User: The target is a DUF2577 domain-containing protein from the Bacillus cereus group.

Target sequence: MEQSIQVFLGVPKTSIQSVFTAQQQQRVILKQIIFRNSLEVEAKVTVSINTVDVMTVNVKGGSSEIKDTFIVLKPGDTLFLQQEKENAINVTIGGIGEKVLVNEPY

Starting minibinder: QRRYSAYEVLLGNPELALAFGELDDDDKRRIVDIMNALDGDLSPAEAAEFEAELSELVQEMLRRERARQAQQ

Structure prediction before any mutation:
Amino acid sequence: MEQSIQVFLGVPKTSIQSVFTAQQQQRVILKQIIFRNSLEVEAKVTVSINTVDVMTVNVKGGSSEIKDTFIVLKPGDTLFLQQEKENAINVTIGGIGEKVLVNEPY
Amino acid sequence: QRRYSAYEVLLGNPELALAFGELDDDDKRRIVDIMNALDGDLSPAEAAEFEAELSELVQEMLRRERARQAQQ
């Protein structure tokens, strides 16, 4: 059974920040990431799974970007966000969650 | 310098994205490190060596994903 999930809504910190952890019985797929830069200068957001930087997005000043994605978090994976400039970019992440039923111990 | 991040490669193919997502962190990191190295200034021999390793890693992770899908 798939569940729609709001994975994150907010303003990432300039230090690396844990924002979501997939549960042990769950696989999460990030489907859309929306970036809105409220500054007049370009700023960068880095998206990491655990310690692996999987996506870096440069968002032009005053601009929004919508990224359709297929980023997989296996059970226990943690999503991290970090942005370059303070209070620059608002990030919204939506996705789906799936139960991992076959390997679930009783 | 125009290079593809791991994100850009993976977004182009959902099967690759699923395969990559199921890798443990060490394997994910190796793939990302190779892609970043190929973005740099490498000799043709160095580039060929990294491209060969990347091809092997990608083929293995695709094999694992296809096997996983077959088992449901």

All structures and outcomes here are computed, not measured, and real binding may differ.

What does Y7→F do in the binder's first helix?

Expert: Predicted binding stays about the same. Y7 rests against the target's V54 and I71, while F7 keeps only V54, and the binder's E8 gains a salt bridge to target K67. The hydroxyl seems dispensable here. The starting design remains the baseline.

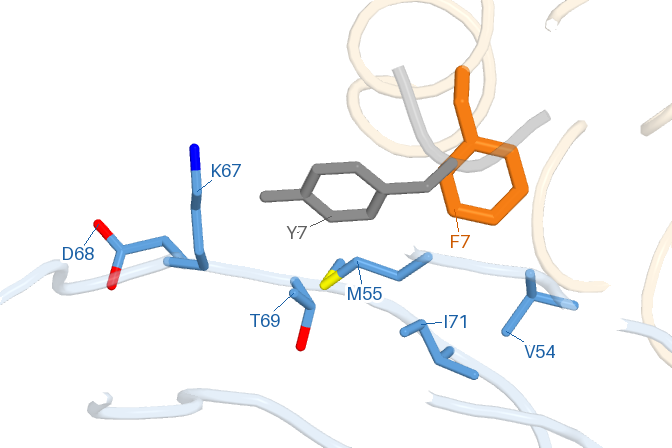
Y7→F near target V54, K67 and I71, with the old side chain gray, the new one orange and target residues blue. These views use one predicted model apiece and draw its polar contacts as dashes; some don't hold up in repeat predictions, and the text doesn't count them.

User: What about L18→Y in the second helix?

Expert: The modelled interaction gets stronger. Leucine reaches only the target's F70, whereas tyrosine lies against R27, I29, F70, V72 and E98 and hydrogen-bonds to E98. The ring probably suits this patch because it covers nonpolar surface while offering a hydroxyl to the charged edge. This candidate becomes the baseline.

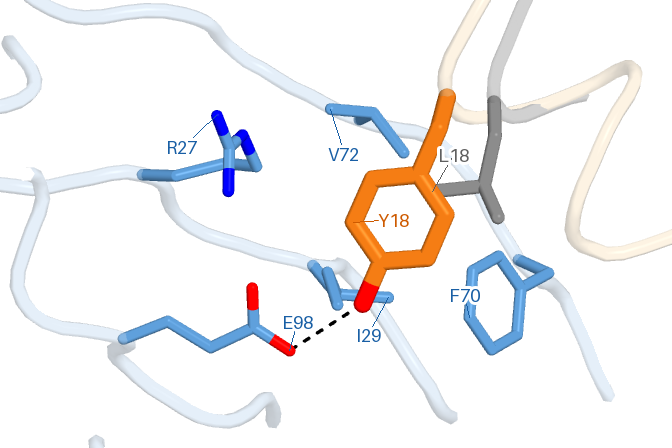
L18→Y with target R27, I29, F70, V72 and E98.

User: And Y18→Q at the same position?

Expert: That is expected to reduce affinity. Glutamine keeps target F70 but loses the rest of the patch, including the bond to E98. The binder's L11 picks up target I71, which apparently does not compensate. A polar tip without the ring seems insufficient, and Y18 stays.

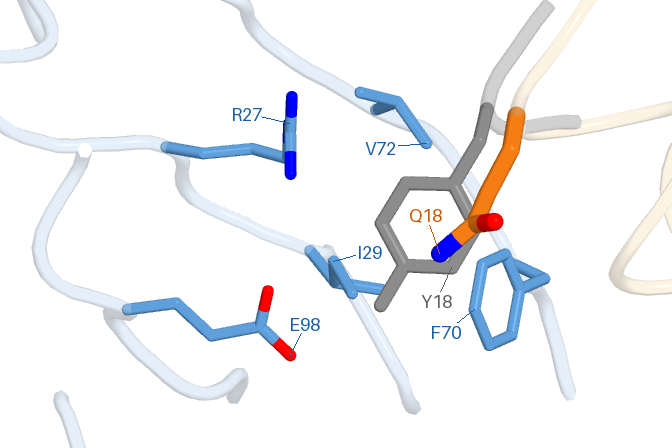
Y18→Q with target R27, I29, F70, V72 and E98.

User: How does the binder fare with G21→W, L23→M and V32→I together?

Expert: The modelled interface deteriorates sharply, and the binder can no longer be placed reliably. In the baseline, G21 grazes the target's V72, K74 and D77, the L23 backbone hydrogen-bonds to K74, and V32 meets V52. Tryptophan may not fit where glycine lies so close, but the edits cannot be judged separately. None is kept.

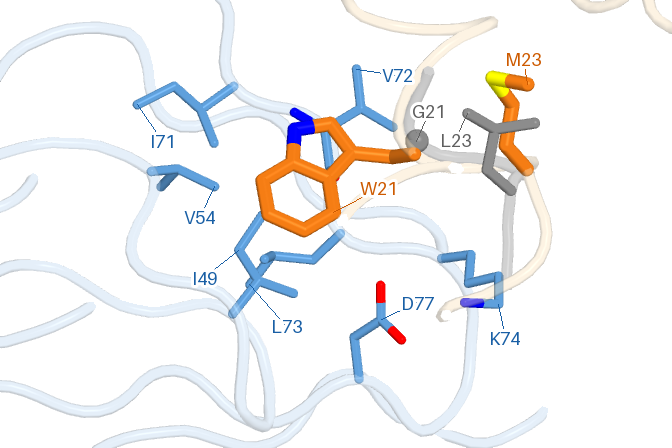
G21→W and L23→M, laid onto the earlier pose, near target V72, K74 and D77.

User: What happens with L23→K, D25→A and R68→A?

Expert: This candidate is predicted to bind far more weakly, with no dependable pose. Alanine cannot make D25's side-chain hydrogen bond to target N50, and K23 puts a positive charge near target K74. The binder's R68 has no lasting target contact to lose. Which edit matters is unresolved, and the baseline stands.

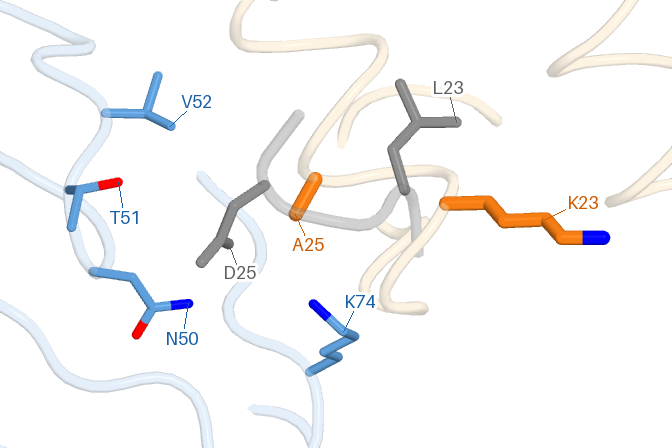
D25→A and L23→K, laid onto the earlier pose, near target N50, V52 and K74.

User: What does D24→E do in the loop before the third helix?

Expert: The modelled interaction is essentially unchanged. Both acids only brush the target's K74, so the extra length finds nothing new. D24 is retained.

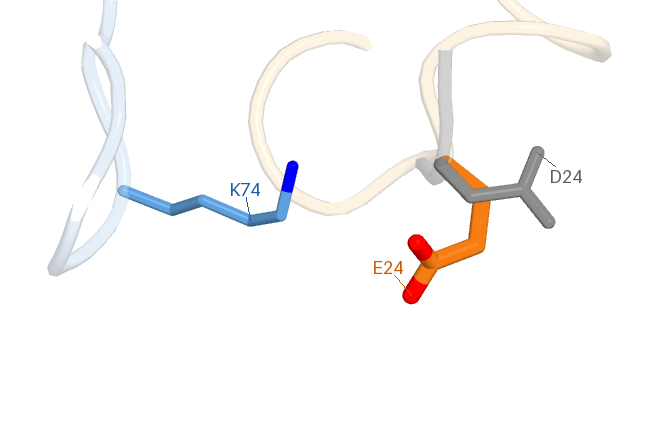
D24→E beside target K74.

User: How does Y18→V compare with the baseline?

Expert: Predicted binding is weaker. Valine touches only the target's F70. It is nonpolar, but probably too short to span the patch, and it has no hydroxyl for E98. Tyrosine remains.

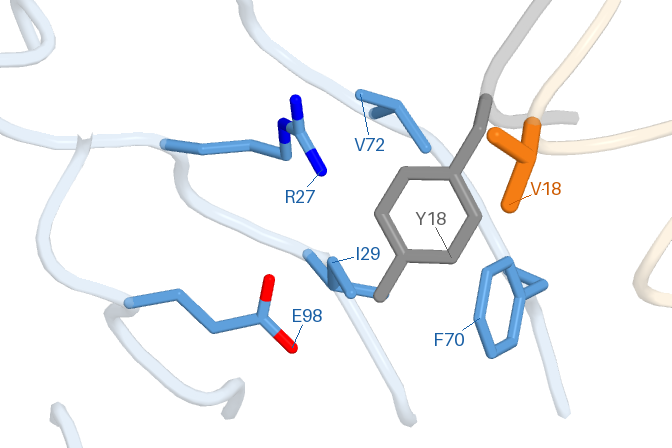
Y18→V with target R27, I29, F70, V72 and E98.

User: What about combining Y7→F, P14→Q and V32→I?

Expert: The modelled interface improves. In the third helix, I32 keeps valine's contact with target V52 and extends to V54, a plausible benefit of a larger nonpolar side chain. Q14 lies against target F70, as proline does. Y7 has no consistent contact in this baseline, and F7 just grazes V54. No single edit can take the credit, and all three enter the baseline.

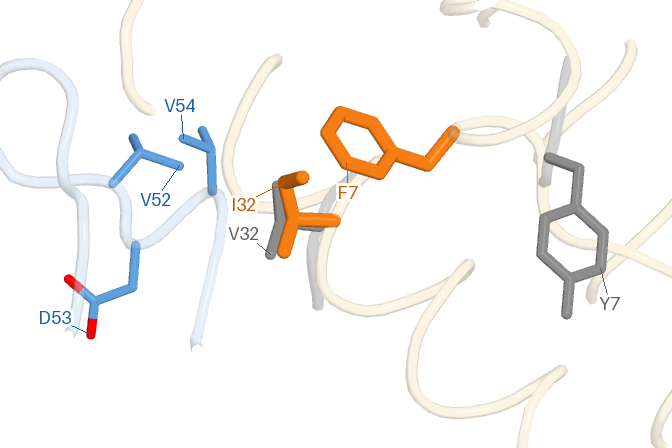
V32→I and Y7→F near target V52, D53 and V54.

User: What does A17→Y do in the second helix?

Expert: It is expected to reduce affinity greatly. Both alanine and tyrosine contact the target's F70, so the contacts do not explain the drop. One possibility is that the helix sits too close there to accommodate a ring. A17 stays.

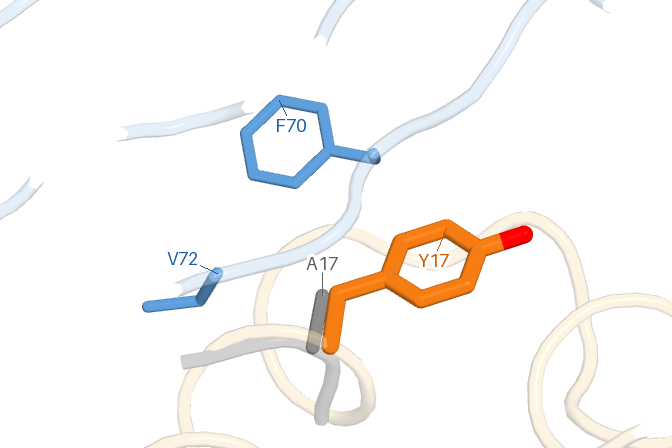
A17→Y near target F70 and V72.

User: And Y18→A?

Expert: The modelled interaction gets much weaker. Alanine only skims the target's F70 and V72, losing R27, I29 and E98 altogether. Elsewhere, the binder's F7 gains target I71 while I32 loses V54. Removing the ring probably leaves the patch uncovered, and the edit is dropped.

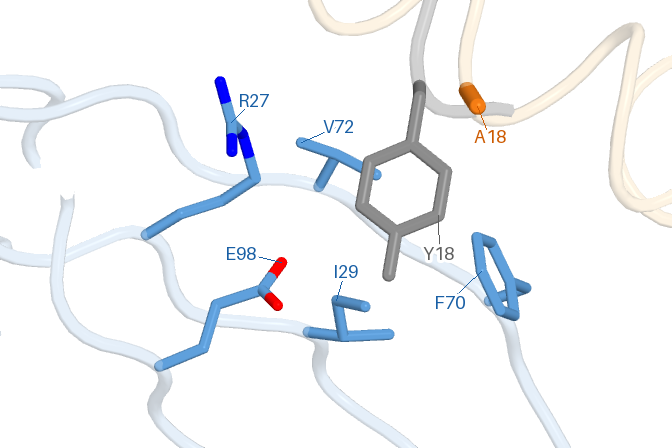
Y18→A with target R27, I29, F70, V72 and E98.

User: What is the effect of Q14→S?

Expert: The binder is predicted to bind more weakly. Serine still meets the target's F70, so no lost partner accounts for this, though a shorter side chain may cover that ring less well. The baseline keeps Q14.

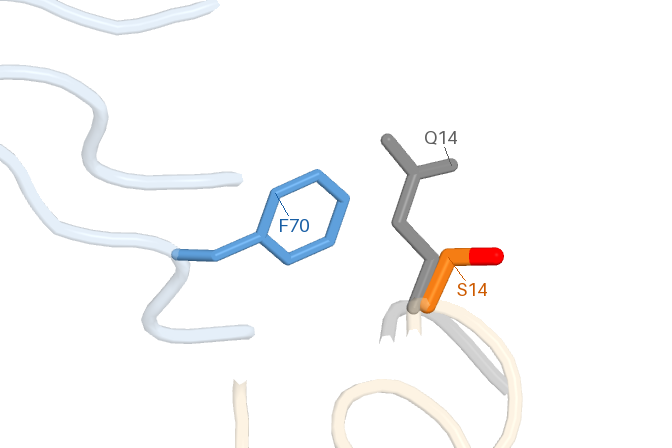
Q14→S beside target F70.

User: What about L11→T in the first helix?

Expert: Expected affinity hardly moves. Leucine rests against the target's F70 and the smaller threonine only brushes it, while the binder's F7 gains target I71. The two changes may offset each other. L11 stays in the baseline.

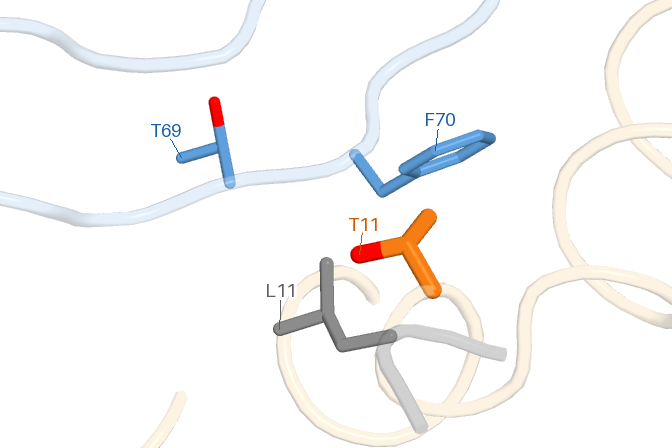
L11→T near target T69 and F70.

User: How does Y18→M fare?

Expert: The modelled interface deteriorates. Methionine is long enough to reach the target's R27 as well as F70, but it misses I29, V72 and E98. A flexible chain seems a poor substitute for a flat ring with a hydrogen-bonding tip, so Y18 is kept.

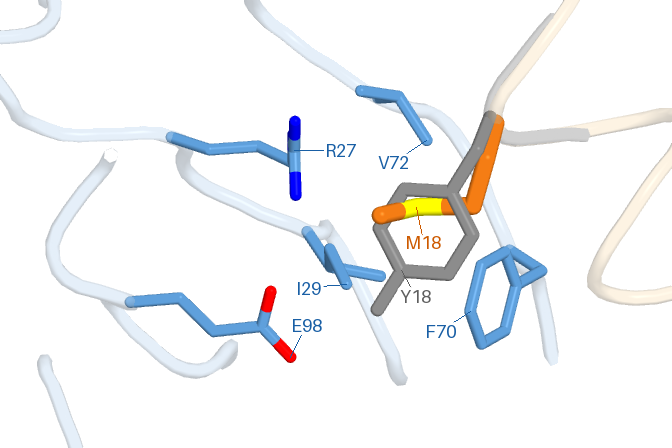
Y18→M with target R27, I29, F70, V72 and E98.

User: What happens with Q14→P, Y18→E and G21→F together?

Expert: Predicted binding is far weaker, and no trustworthy pose emerges. Q14 returns to the starting proline beside target F70. Glutamate replaces the tyrosine ring and could repel target E98, while phenylalanine adds bulk where G21 skims V72, K74 and D77. Any of these could contribute, and none is carried forward.

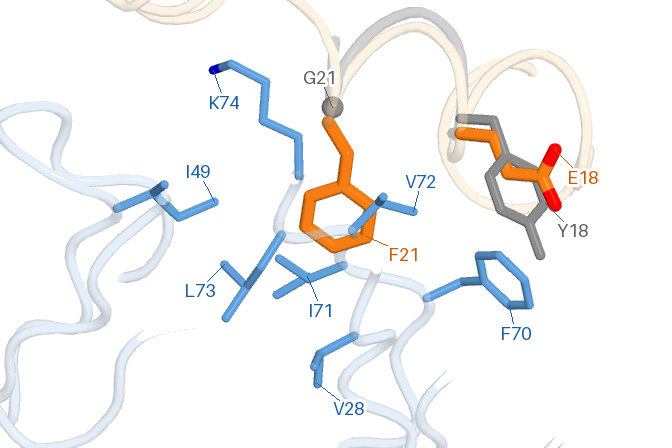
Y18→E and G21→F, laid onto the earlier pose, near target F70, V72 and K74.

User: What does K28→W do in the third helix?

Expert: A large loss of affinity is expected, with the binder's placement left uncertain. K28 lies along the target's V52 and forms a salt bridge with D77, despite the like charge of target K74 nearby. Tryptophan cannot make that bridge and may be too bulky for the space. Lysine stays.

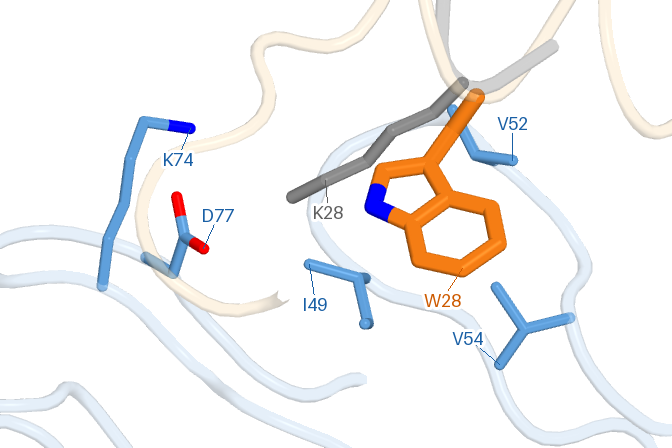
K28→W, laid onto the earlier pose, near target V52, K74 and D77.

User: And D25→W in the same helix?

Expert: The modelled interaction weakens drastically, and the complex has no reliable arrangement. D25 hydrogen-bonds to the target's N50 and sits against N50 and V52. A large ring probably disrupts this close polar fit, so the baseline keeps aspartate.

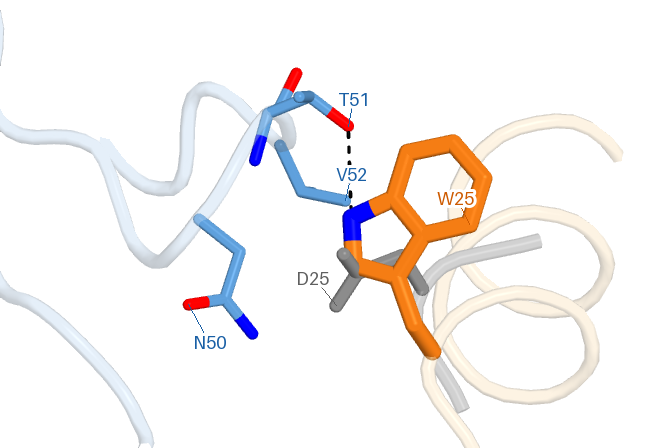
D25→W near target N50, T51 and V52.

User: What about L57→E in the fourth helix?

Expert: This candidate is predicted to bind more tightly. Neither leucine nor glutamate makes sustained contact with the target, so the contacts offer no explanation. An indirect effect on the binder's fold or charge is possible. E57 joins the baseline.

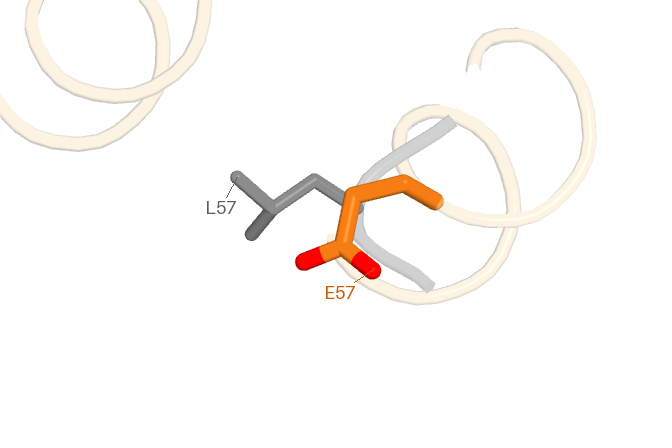
L57→E, with no target residue close enough to be drawn.

User: What does F7→W do?

Expert: The modelled interface is about as good as before. F7 now contacts the target's M55 and I71, whereas tryptophan meets V54 instead. The binder's L11 also loses target T69, and I32 loses V54. The larger ring seems to rearrange contacts without net benefit, and F7 remains.

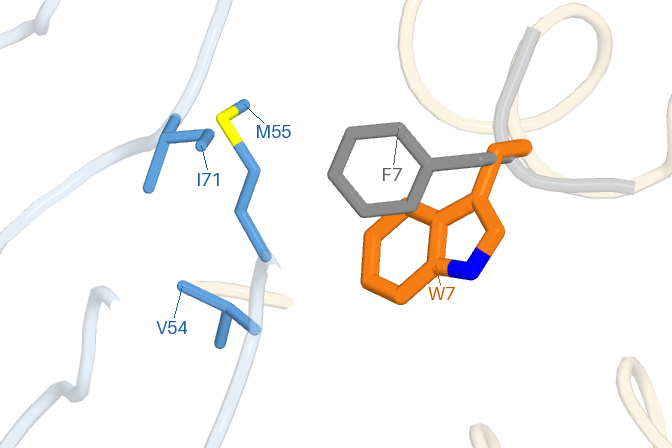
F7→W near target V54, M55 and I71.

User: What does L11→T do on the current baseline?

Expert: Here it is expected to enhance affinity. Leucine touches the target's T69, F70 and I71, and threonine keeps only F70, so the contacts do not explain the gain. The same edit makes little difference before E57 is present, which suggests that its effect depends on context. T11 is carried forward.

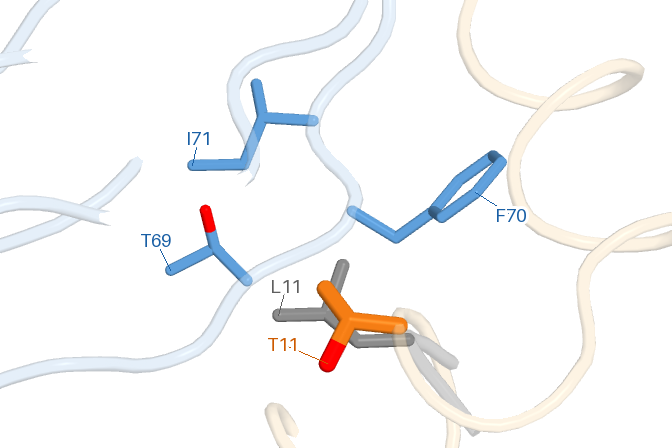
L11→T near target T69, F70 and I71.

User: Which design comes out best overall?

Expert: The one carrying Y7→F, L11→T, P14→Q, L18→Y, V32→I and L57→E. It is predicted to bind far more tightly than the starting design, and its interface is modelled with confidence.

Final sequence: QRRYSAFEVLTGNQELAYAFGELDDDDKRRIIDIMNALDGDLSPAEAAEFEAELSEEVQEMLRRERARQAQQ

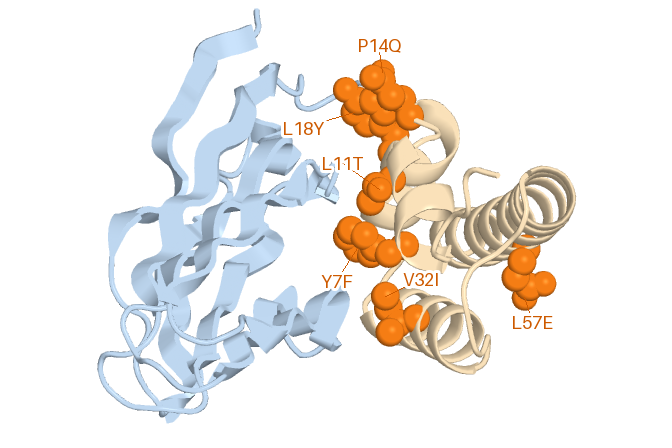
The final complex, with the target pale blue, the binder pale orange and side chains that differ from the start as orange spheres.

User: What does this target want from a binder?

Expert: The predictions most clearly favor tyrosine at binder position 18, covering the target's R27, I29, F70, V72 and E98 and hydrogen-bonding to E98. Leucine, glutamine, valine, methionine and especially alanine all do worse. Around target F70, they also favor a small residue at 17 and glutamine over serine at 14, with threonine at 11 helping only in the later background.

Nonpolar contacts come from binder I32, against target V52 and V54, and from F7, against M55 and I71. Position 7 tolerates other aromatic rings, and the benefit of I32 is not isolated.

On the polar side, the predictions favor keeping binder D25 at target N50 and K28 paired with D77. The final model also has E22 in a salt bridge with target R27, R29 hydrogen-bonded to T51 and the L23 backbone bonded to K74, though none of these three is edited alone. Away from the interface, glutamate is preferred to leucine at 57, for unclear reasons.

The edits to avoid are those that remove the ring at 18 or put bulky aromatics at 17, 25 or 28. Large residues at 21 are suspect too, although they appear only alongside other edits.